A nanobody against a Rhodobacterales dihydrodipicolinate reductase

The target was a protein from Rhodobacterales annotated as dihydrodipicolinate reductase, possibly a single domain of it. The site lay on a group of strands, including the stretch from which the target presented an aspartate and a pair of isoleucines, and on neighboring loops. All structures and effects on binding described here were computed, not measured.

Target sequence: MTRIFFGFAAAIAILTLQTTTASSDDFTRITTKQQYVKLIVGKRWHVGDGYALAKRNGKLTGEFGGKELVGVWAWRNKMWCRTLETHAKDTDCQIISVNGKQMRIVKNQGQGDIQIMTRK

Starting nanobody: QVQLVESGGGLVQPGGSLRLSCVASGFTLKSDTMNWFRQAPGKEREFVAGVDIKGGTTYYADSVKGRFTVSRDDAKNTVYLQMNSLKPEDTGVYYCKRSGPFSDDDLWGQGTQVTVSS

Backbone model:
Amino acid sequence: MTRIFFGFAAAIAILTLQTTTASSDDFTRITTKQQYVKLIVGKRWHVGDGYALAKRNGKLTGEFGGKELVGVWAWRNKMWCRTLETHAKDTDCQIISVNGKQMRIVKNQGQGDIQIMTRK
Amino acid sequence: QVQLVESGGGLVQPGGSLRLSCVASGFTLKSDTMNWFRQAPGKEREFVAGVDIKGGTTYYADSVKGRFTVSRDDAKNTVYLQMNSLKPEDTGVYYCKRSGPFSDDDLWGQGTQVTVSS
């Protein structure tokens, strides 16, 4: 009587799903006035309970810290430049990028801090 | 009485690690974008890392990507900067900043010194 051993080496192919994590770098830079007007103008962009509203005519309005925002904006050298009559009462040129309902602002001509604003 | 206080700086060898903390007092972090800046001797302050108000989105200067991690713990009113694989060029004073939409609403910490030297 011969004992027959059947060894089945079941190779369990563990399919490891490599999940791609969402990158914070999926923003697309706005480089032209036309892109800015299409994507940003006429919409309320929020930080906390405050918001900014850029108008096609170059006016900047909104509310921050319970105070009315008043200013102007212009597109210069692939950057968004604004001058405030309220709040800081200064001029700053900023790099603008978008990701759907999020706008990323890099202040001081791209050398400053990052601000995120959200469209509702 | 509104302030940011950094801590955790020090002297470390190249390749070492440090964890900076930034404790907020006088306000709650929930609605604020928080940023880390640094200033090397003879240079202007430069952006290092930032974290969004929801804590899910982080941003890094190219010089620190993959080595530094910014995070926040809103229950402790604290922002962290984990610095790994430190280099001599990371030497400087590190500042925590609560960024307002405009400069008149910015709040800066006093800074903490980081020195990377063999």
């Amino acid at each position: 009587m011969t004992r027959i051993f059947f060894g089945f080496a079941a190779a369990i192919a563990i399919l490891t799903l490599q999940t791609t994590t969402a990158s914070s770098d999926d923003f697309t830079r706005i480089t032209t006035k036309q892109q800015y007007v299409k994507l940003i103008v006429g919409k309320r962009w929020h930080v906390g309970d405050g918001y900014a509203l850029a108008k096609r005519n170059g006016k900047l309005t909104g509310e921050f810290g319970g105070k009315e925002l008043v200013g102007v904006w212009a597109w210069r050298n692939k950057m968004w430049c604004r001058t405030l009559e309220t709040h800081a009462k200064d001029t700053d040129c900023q790099i603008i990028s978008v990701n759907g309902k999020q706008m990323r602002i890099v202040k001081n001509q791209g050398q400053g801090d990052i601000q995120i604003m959200t469209r509702k | 009485q509104v302030q940011l206080v950094e801590s955790g700086g020090g002297l470390v060898q190249p390749g070492g690690s440090l964890r900076l903390s930034c404790v907020a007092s006088g306000f709650t972090l929930k609605s604020d974008t928080m940023n880390w800046f640094r200033q090397a001797p003879g240079k202007e302050r430069e952006f290092v890392a930032g974290v969004d108000i929801k804590g899910g989105t982080t941003y890094y200067a190219d010089s620190v990507k993959g080595r530094f991690t910014v995070s926040r713990d809103d229950a402790k009113n604290t922002v962290y900067l984990q610095m790994n694989s430190l280099k001599p060029e990371d030497t400087g004073v590190y500042y925590c900043k609560r960024s307002g939409p405009f400069s008149d609403d910015d709040l800066w910490g006093q800074g903490t010194q980081v020195t990377v030297s063999s």

Residues are numbered sequentially along each chain, not by an antibody scheme. In the starting model, the binder's CDR2 lay against the target's R104, I114 and I116. In CDR3, K97 formed a salt bridge with target D113, while F102 sat among target F64, L69, L84 and H87. Each design was compared with its parent, the best design up to that point.

The first design combined D52W in CDR2 with S99K and D104S in CDR3, and came out ahead in the prediction. The tryptophan kept the aspartate's contact with target I116 and added Q102, plausibly offering a better surface to a nonpolar neighbor. K99 traded a hydrogen bond to target D113 for packing against K107, D113 and Q115, despite sharing K107's charge. S104 gave up the contacts with target H87 and A88. The pose shifted, bringing binder T57 onto target F27. No single change could take the credit, and all three were carried forward.

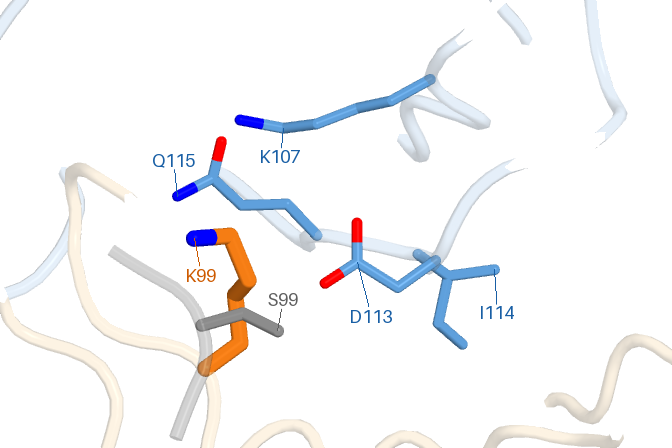
S99K near target K107, D113, I114 and Q115, with the old side chain gray, the new one orange and the target's residues blue. These views use one predicted model apiece and draw its polar contacts as dashes; only those that persist from model to model count as bonds in the text.

With G50V, V51A and Y59R in CDR2, predicted binding was far weaker. Binder G50 and V51 had only grazed target I114, while Y59 had rested on V106 and I114. The model could not place the variant confidently. Valine may have crowded the glycine's position, or arginine may have suited the nonpolar patch poorly.

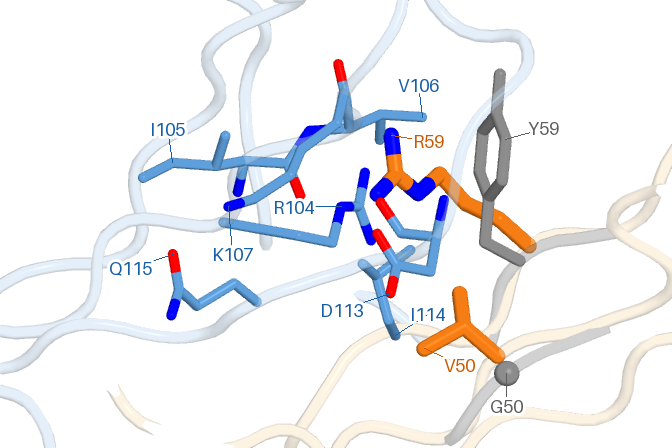
Y59R and G50V laid onto the parent's pose, near target R104, V106 and I114.

The combination T33I, P101I and D106E produced a large predicted loss and no reliable pose. In the parent, T33 of CDR1 lay against target I114. In CDR3, P101 touched target V47 and F64 and made a backbone hydrogen bond to Q115, so losing its ring may have loosened a useful turn. Glutamate at 106 retained a negative charge that had sat close to target D113.

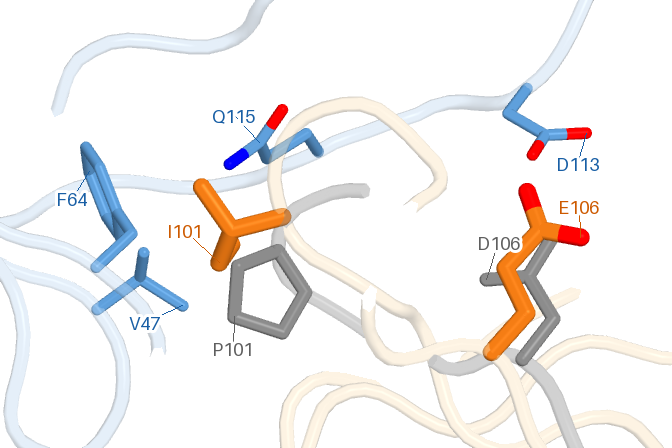
P101I and D106E with target V47, F64, D113 and Q115.

On its own, T57Q came out behind in the prediction. This CDR2 threonine had both packed on target F27 and hydrogen-bonded to R104. Glutamine kept the packing but lost the bond, suggesting that the short reach of the hydroxyl suited the arginine better than a longer, flexible amide.

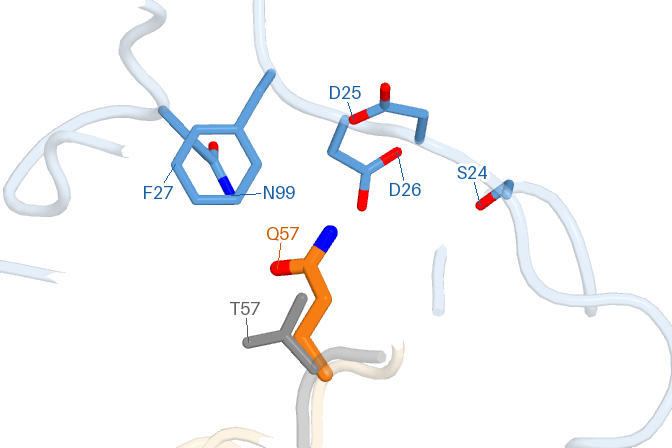
T57Q near target D25, D26 and F27, with the old binder laid onto the new pose.

Introducing T33W, T57W and P101L was predicted to be very harmful. Larger hydrophobic groups replaced binder residues that had met target I114, F27 and R104, and V47 and F64, respectively. No dependable pose emerged, and crowding, loss of the threonine's bond to R104 and an altered CDR3 turn were all possible causes.

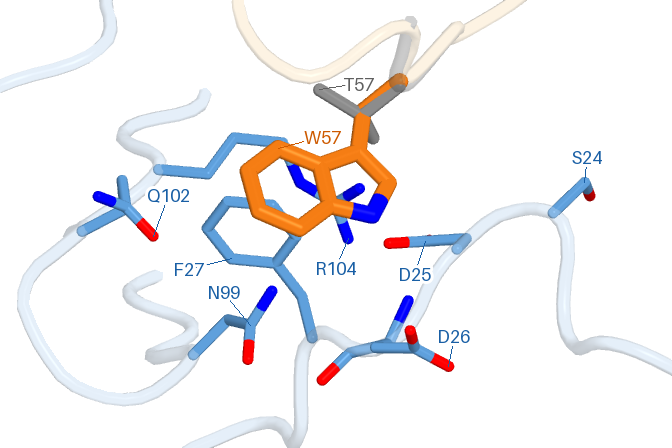
T57W laid onto the parent's pose, near target F27, Q102 and R104.

The single change T33N made predicted binding much weaker, and the complex could no longer be modelled with confidence. Threonine had offered a compact, partly nonpolar side chain to target I114. Asparagine is similar in size but lacks the methyl group and the branch next to the backbone, either of which may have mattered.

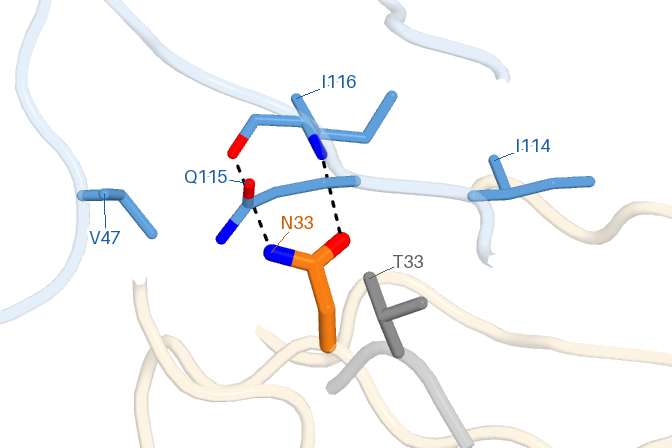
T33N beside target I114, Q115 and I116.

A design carrying N35W, K97H and G100S fell far behind in the prediction. Binder N35 had touched target D113 and hydrogen-bonded to the backbone of I114, K97 had paired with D113, and the backbone of G100 had bonded to Q115. With no credible pose, the cause remained open, although a bulky indole and a mostly uncharged histidine seemed poor partners for the aspartate.

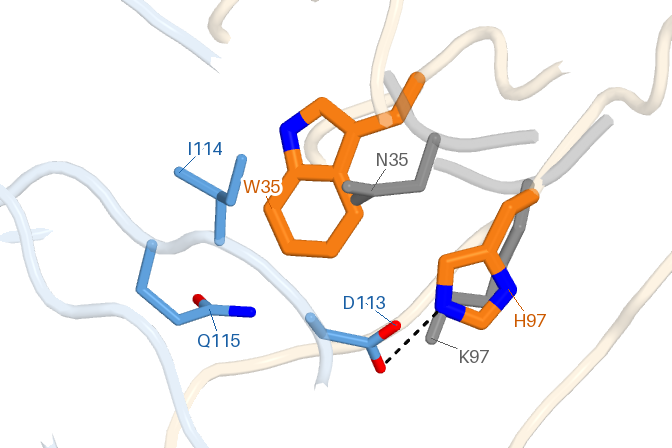
N35W and K97H with target D113, I114 and Q115.

Tested alone, T33I brought a large predicted loss, again leaving the binder without a trustworthy placement. Isoleucine kept the threonine's branching and might have been expected to suit target I114. Taken with T33N, the result suggested that this position needed threonine's particular combination of small size, shape and hydroxyl.

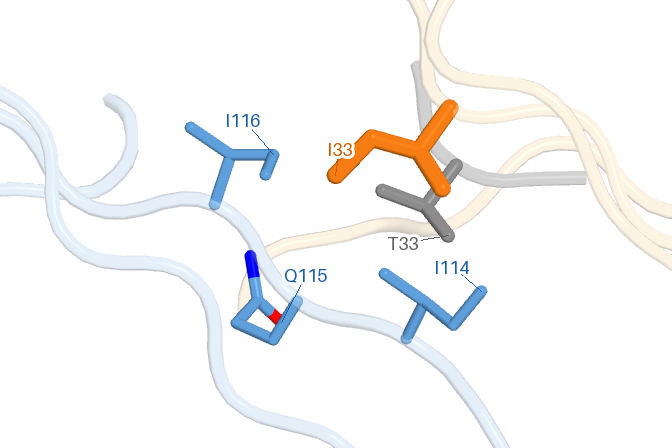
T33I beside target I114, Q115 and I116.

Predicted binding was much weaker with G50F, T58K and Y59I, and the pose became uncertain. Phenylalanine put a ring where glycine had just reached target I114, and lysine added positive charge at a position that had brushed target R104. Isoleucine replaced the tyrosine lying on V106 and I114. Crowding or repulsion was plausible, but the changes could not be separated.

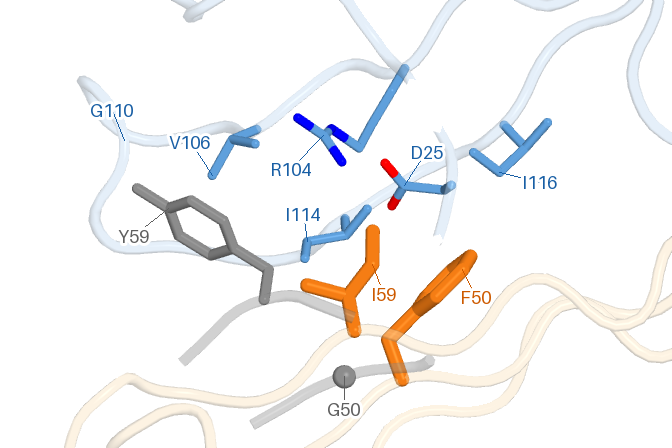
Y59I and G50F near target R104, V106, I114 and I116.

The conservative change K97R was predicted to be very harmful. Lysine had packed against target D113 and formed a salt bridge with it, whereas the arginine variant gave no convincing complex. Because the charge was preserved, the likely difficulty was fitting the longer side chain and its broad guanidinium group into the same space.

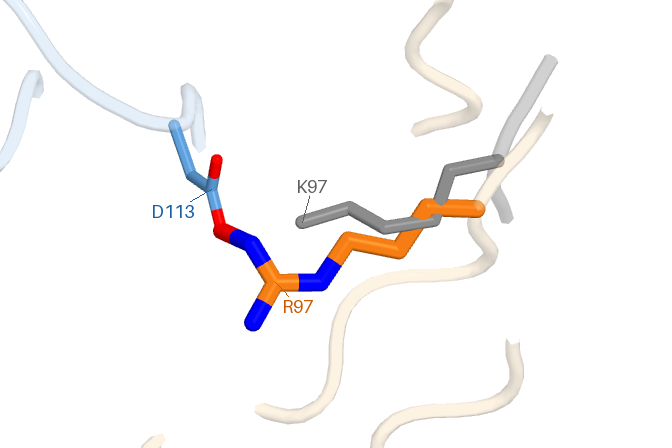
K97R with target D113.

Changing the CDR2 aromatic with W52Y gave weaker predicted binding. Tryptophan had covered target Q102 and I116, while tyrosine met I116 and T118 in a shifted pose. Binder K99 gained a salt bridge to target D113, but binder T33, N35 and Y59 lost their packing on I114, D113 and V106, respectively. The larger ring system apparently held the binder in a more favorable position.

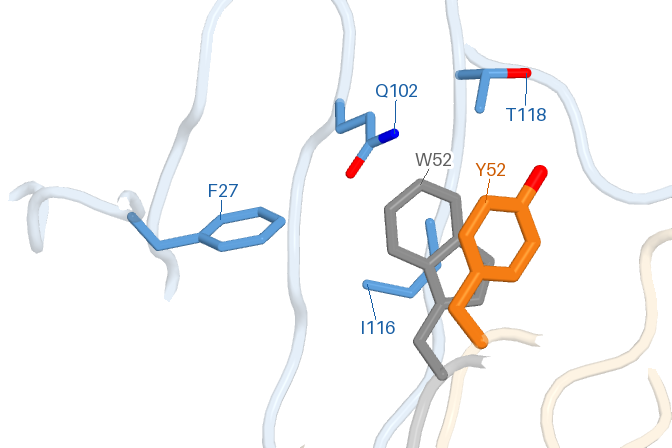
W52Y among target F27, Q102, I116 and T118.

With Y59S, the design came out ahead in the prediction. Serine kept the contact with target I114 and gave up V106. Elsewhere, binder W52 reached target F27, T57 packed on R104, and framework F47 met Q111, although K99 lost its packing on Q115. Removing the bulky ring may have let the surrounding residues settle against the target. This design became the parent.

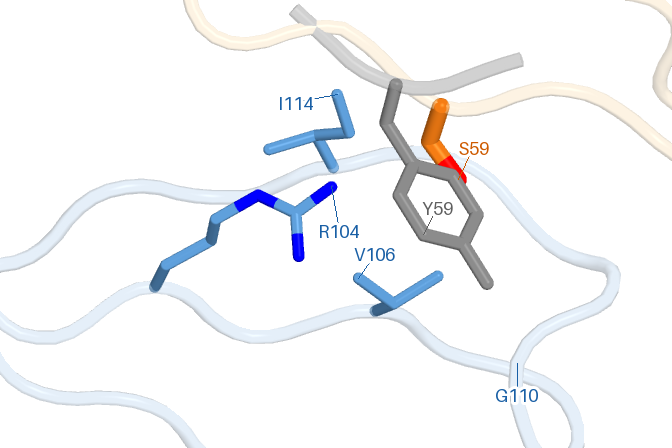
Y59S near target R104, V106, G110 and I114.

A large predicted loss followed G55Q. This CDR2 glycine had been in marginal contact with the target's loop residues S24 and D25, and the variant had no reliable pose. Such light contacts did not explain the result, but glycine can adopt backbone angles that other residues resist, and the loop may have depended on them.

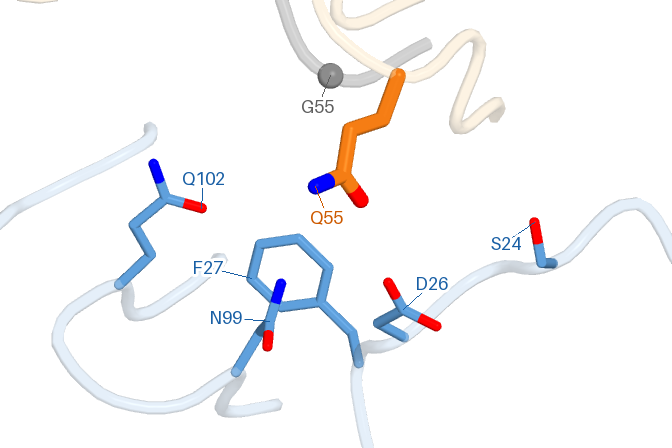
G55Q near target S24, D26, F27 and Q102.

Together, G55D, S59A and G100A left predicted binding far weaker and the placement unresolved. Aspartate introduced negative charge near target D25, and alanine at 59 removed the hydroxyl from the residue touching I114. G100 had bonded to target Q115 through its backbone. Replacing the two glycines could have strained both loops, so the design said little about alanine at 59 itself.

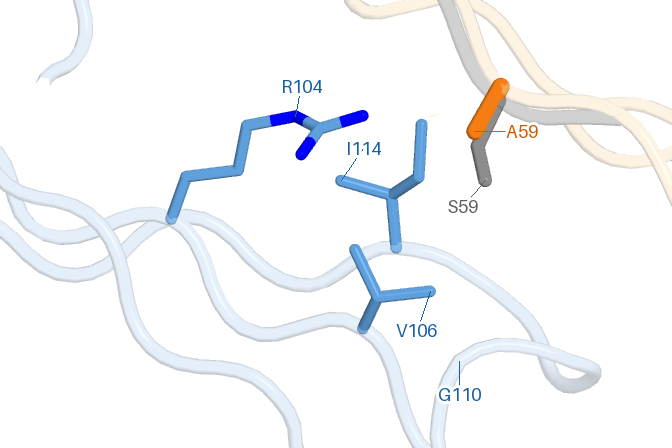
S59A laid onto the parent's pose, near target R104, V106 and I114.

The design with T58Y alone came out far behind in the prediction. The threonine's backbone had hydrogen-bonded to target R104, whereas tyrosine only skimmed D25. Binder N35 lost its packing on target D113, and framework F47 and D62 lost contacts with Q111, though K99 regained Q115. The large ring seemed to disturb the seating of the binder well beyond its own position.

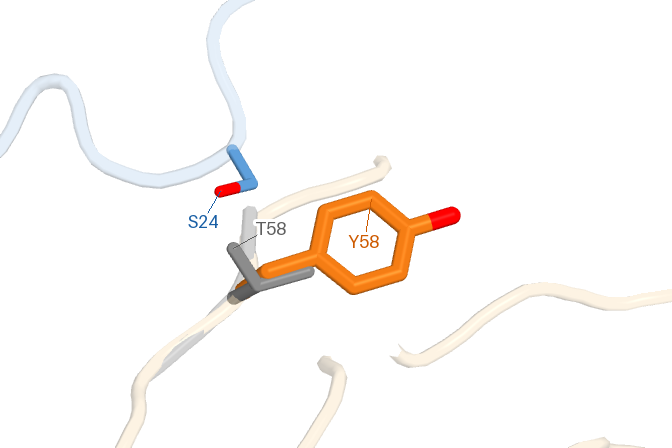
T58Y near target S24, with the old binder laid onto the new pose.

For V51T, the prediction was a large loss. Valine and threonine have almost the same shape, and both made only glancing contact with target I114. However, the backbone bond from binder T58 to target R104 disappeared. The direct contacts offered no explanation, but a polar group at 51 may have unsettled the internal packing that supported CDR2.

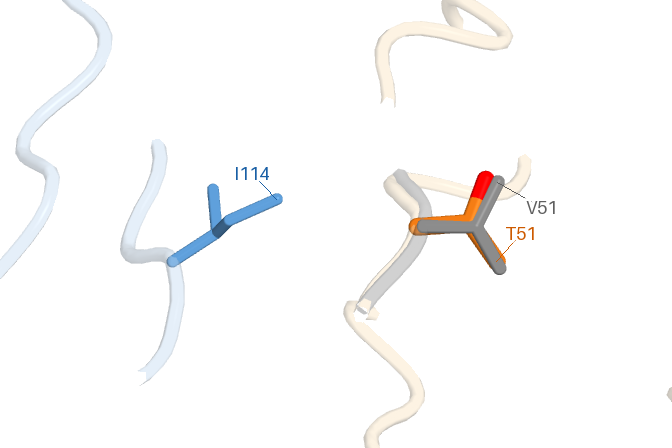
V51T with target I114.

The changes N35D, G50M and F102Y were jointly predicted to be very harmful, with no confident model of the complex. Aspartate placed a like charge at a position that had touched target D113, and methionine added bulk near I114. Tyrosine added a hydroxyl to the ring that had nestled against target F64, L69 and H87. Any of these could have been responsible.

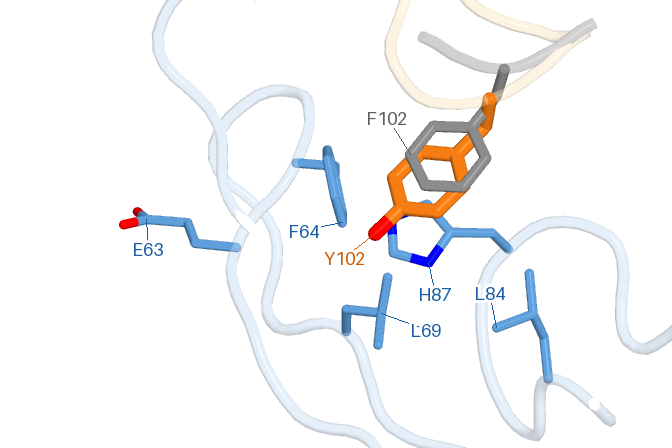
F102Y among target F64, L69, L84 and H87.

Combining G50S, T58D and F102K also weakened predicted binding greatly and left the pose undetermined. Lysine replaced an aromatic ring with a charge at the largely hydrophobic patch of target F64, L69 and H87. Aspartate at 58 might have attracted target R104, but the parent's bond there came from the backbone. Serine again put a side chain at position 50, near target I114.

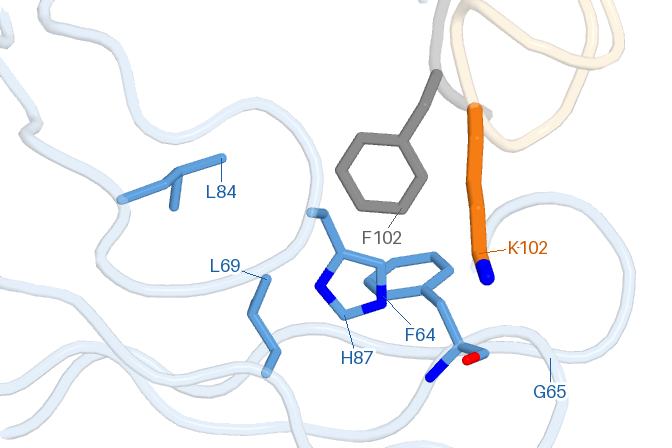
F102K laid onto the parent's pose, near target F64, L69, L84 and H87.

A design with T33V, G55Y and P101I came out far behind in the prediction and could not be positioned reliably. Valine removed the hydroxyl from the residue on target I114, tyrosine replaced the glycine near S24 and D25, and isoleucine replaced the proline that met F64 and Q115. Other changes at 33 and 55 had each been damaging alone, so the loss could not be pinned on P101I.

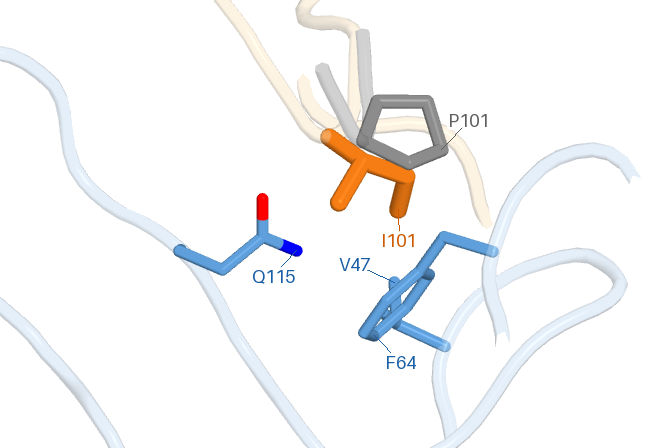
P101I with target V47, F64 and Q115.

The best design overall carried D52W, Y59S, S99K and D104S. Its predicted binding was far stronger than that of the starting nanobody, although the modelled interface was only moderately confident.

Final nanobody: QVQLVESGGGLVQPGGSLRLSCVASGFTLKSDTMNWFRQAPGKEREFVAGVWIKGGTTSYADSVKGRFTVSRDDAKNTVYLQMNSLKPEDTGVYYCKRKGPFSSDDLWGQGTQVTVSS

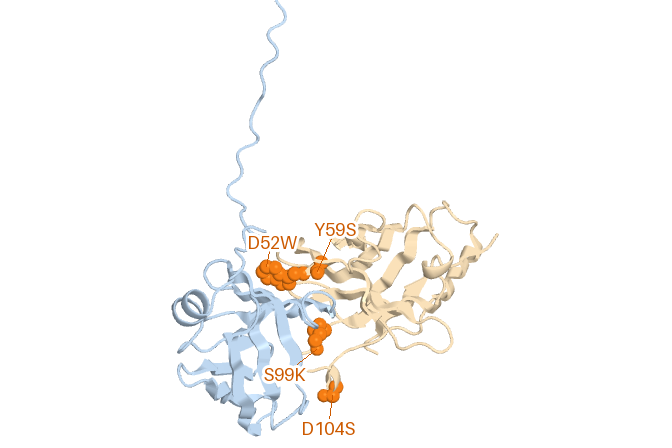
The final complex, with the target pale blue, the binder pale orange and the side chains that differ from the start shown as orange spheres.

The predictions favored a binder fitted closely along the target's D113 to I116 strand. Lysine at binder position 97 supplied the salt bridge to D113, with N35, F37, F47 and K99 packed around it. Target I114 was best met by small residues, threonine at 33 and serine at 59, while Q115 accepted backbone bonds from G100 and P101. Tryptophan at 52 spanned target F27, Q102 and I116, and threonines at 57 and 58 held R104 through hydrogen bonds. Framework F47 and D62 met target Q111. F102 covered the patch of F64, L69 and H87, though it was never changed alone.

The predictions argued against longer or bulkier residues at 57 and 58, a polar residue at 51, and replacing T33 or G55. Designs that altered G50, G100 or P101 also fared badly, but always alongside other changes. Chemical similarity was little protection, since K97R, V51T and W52Y all weakened predicted binding.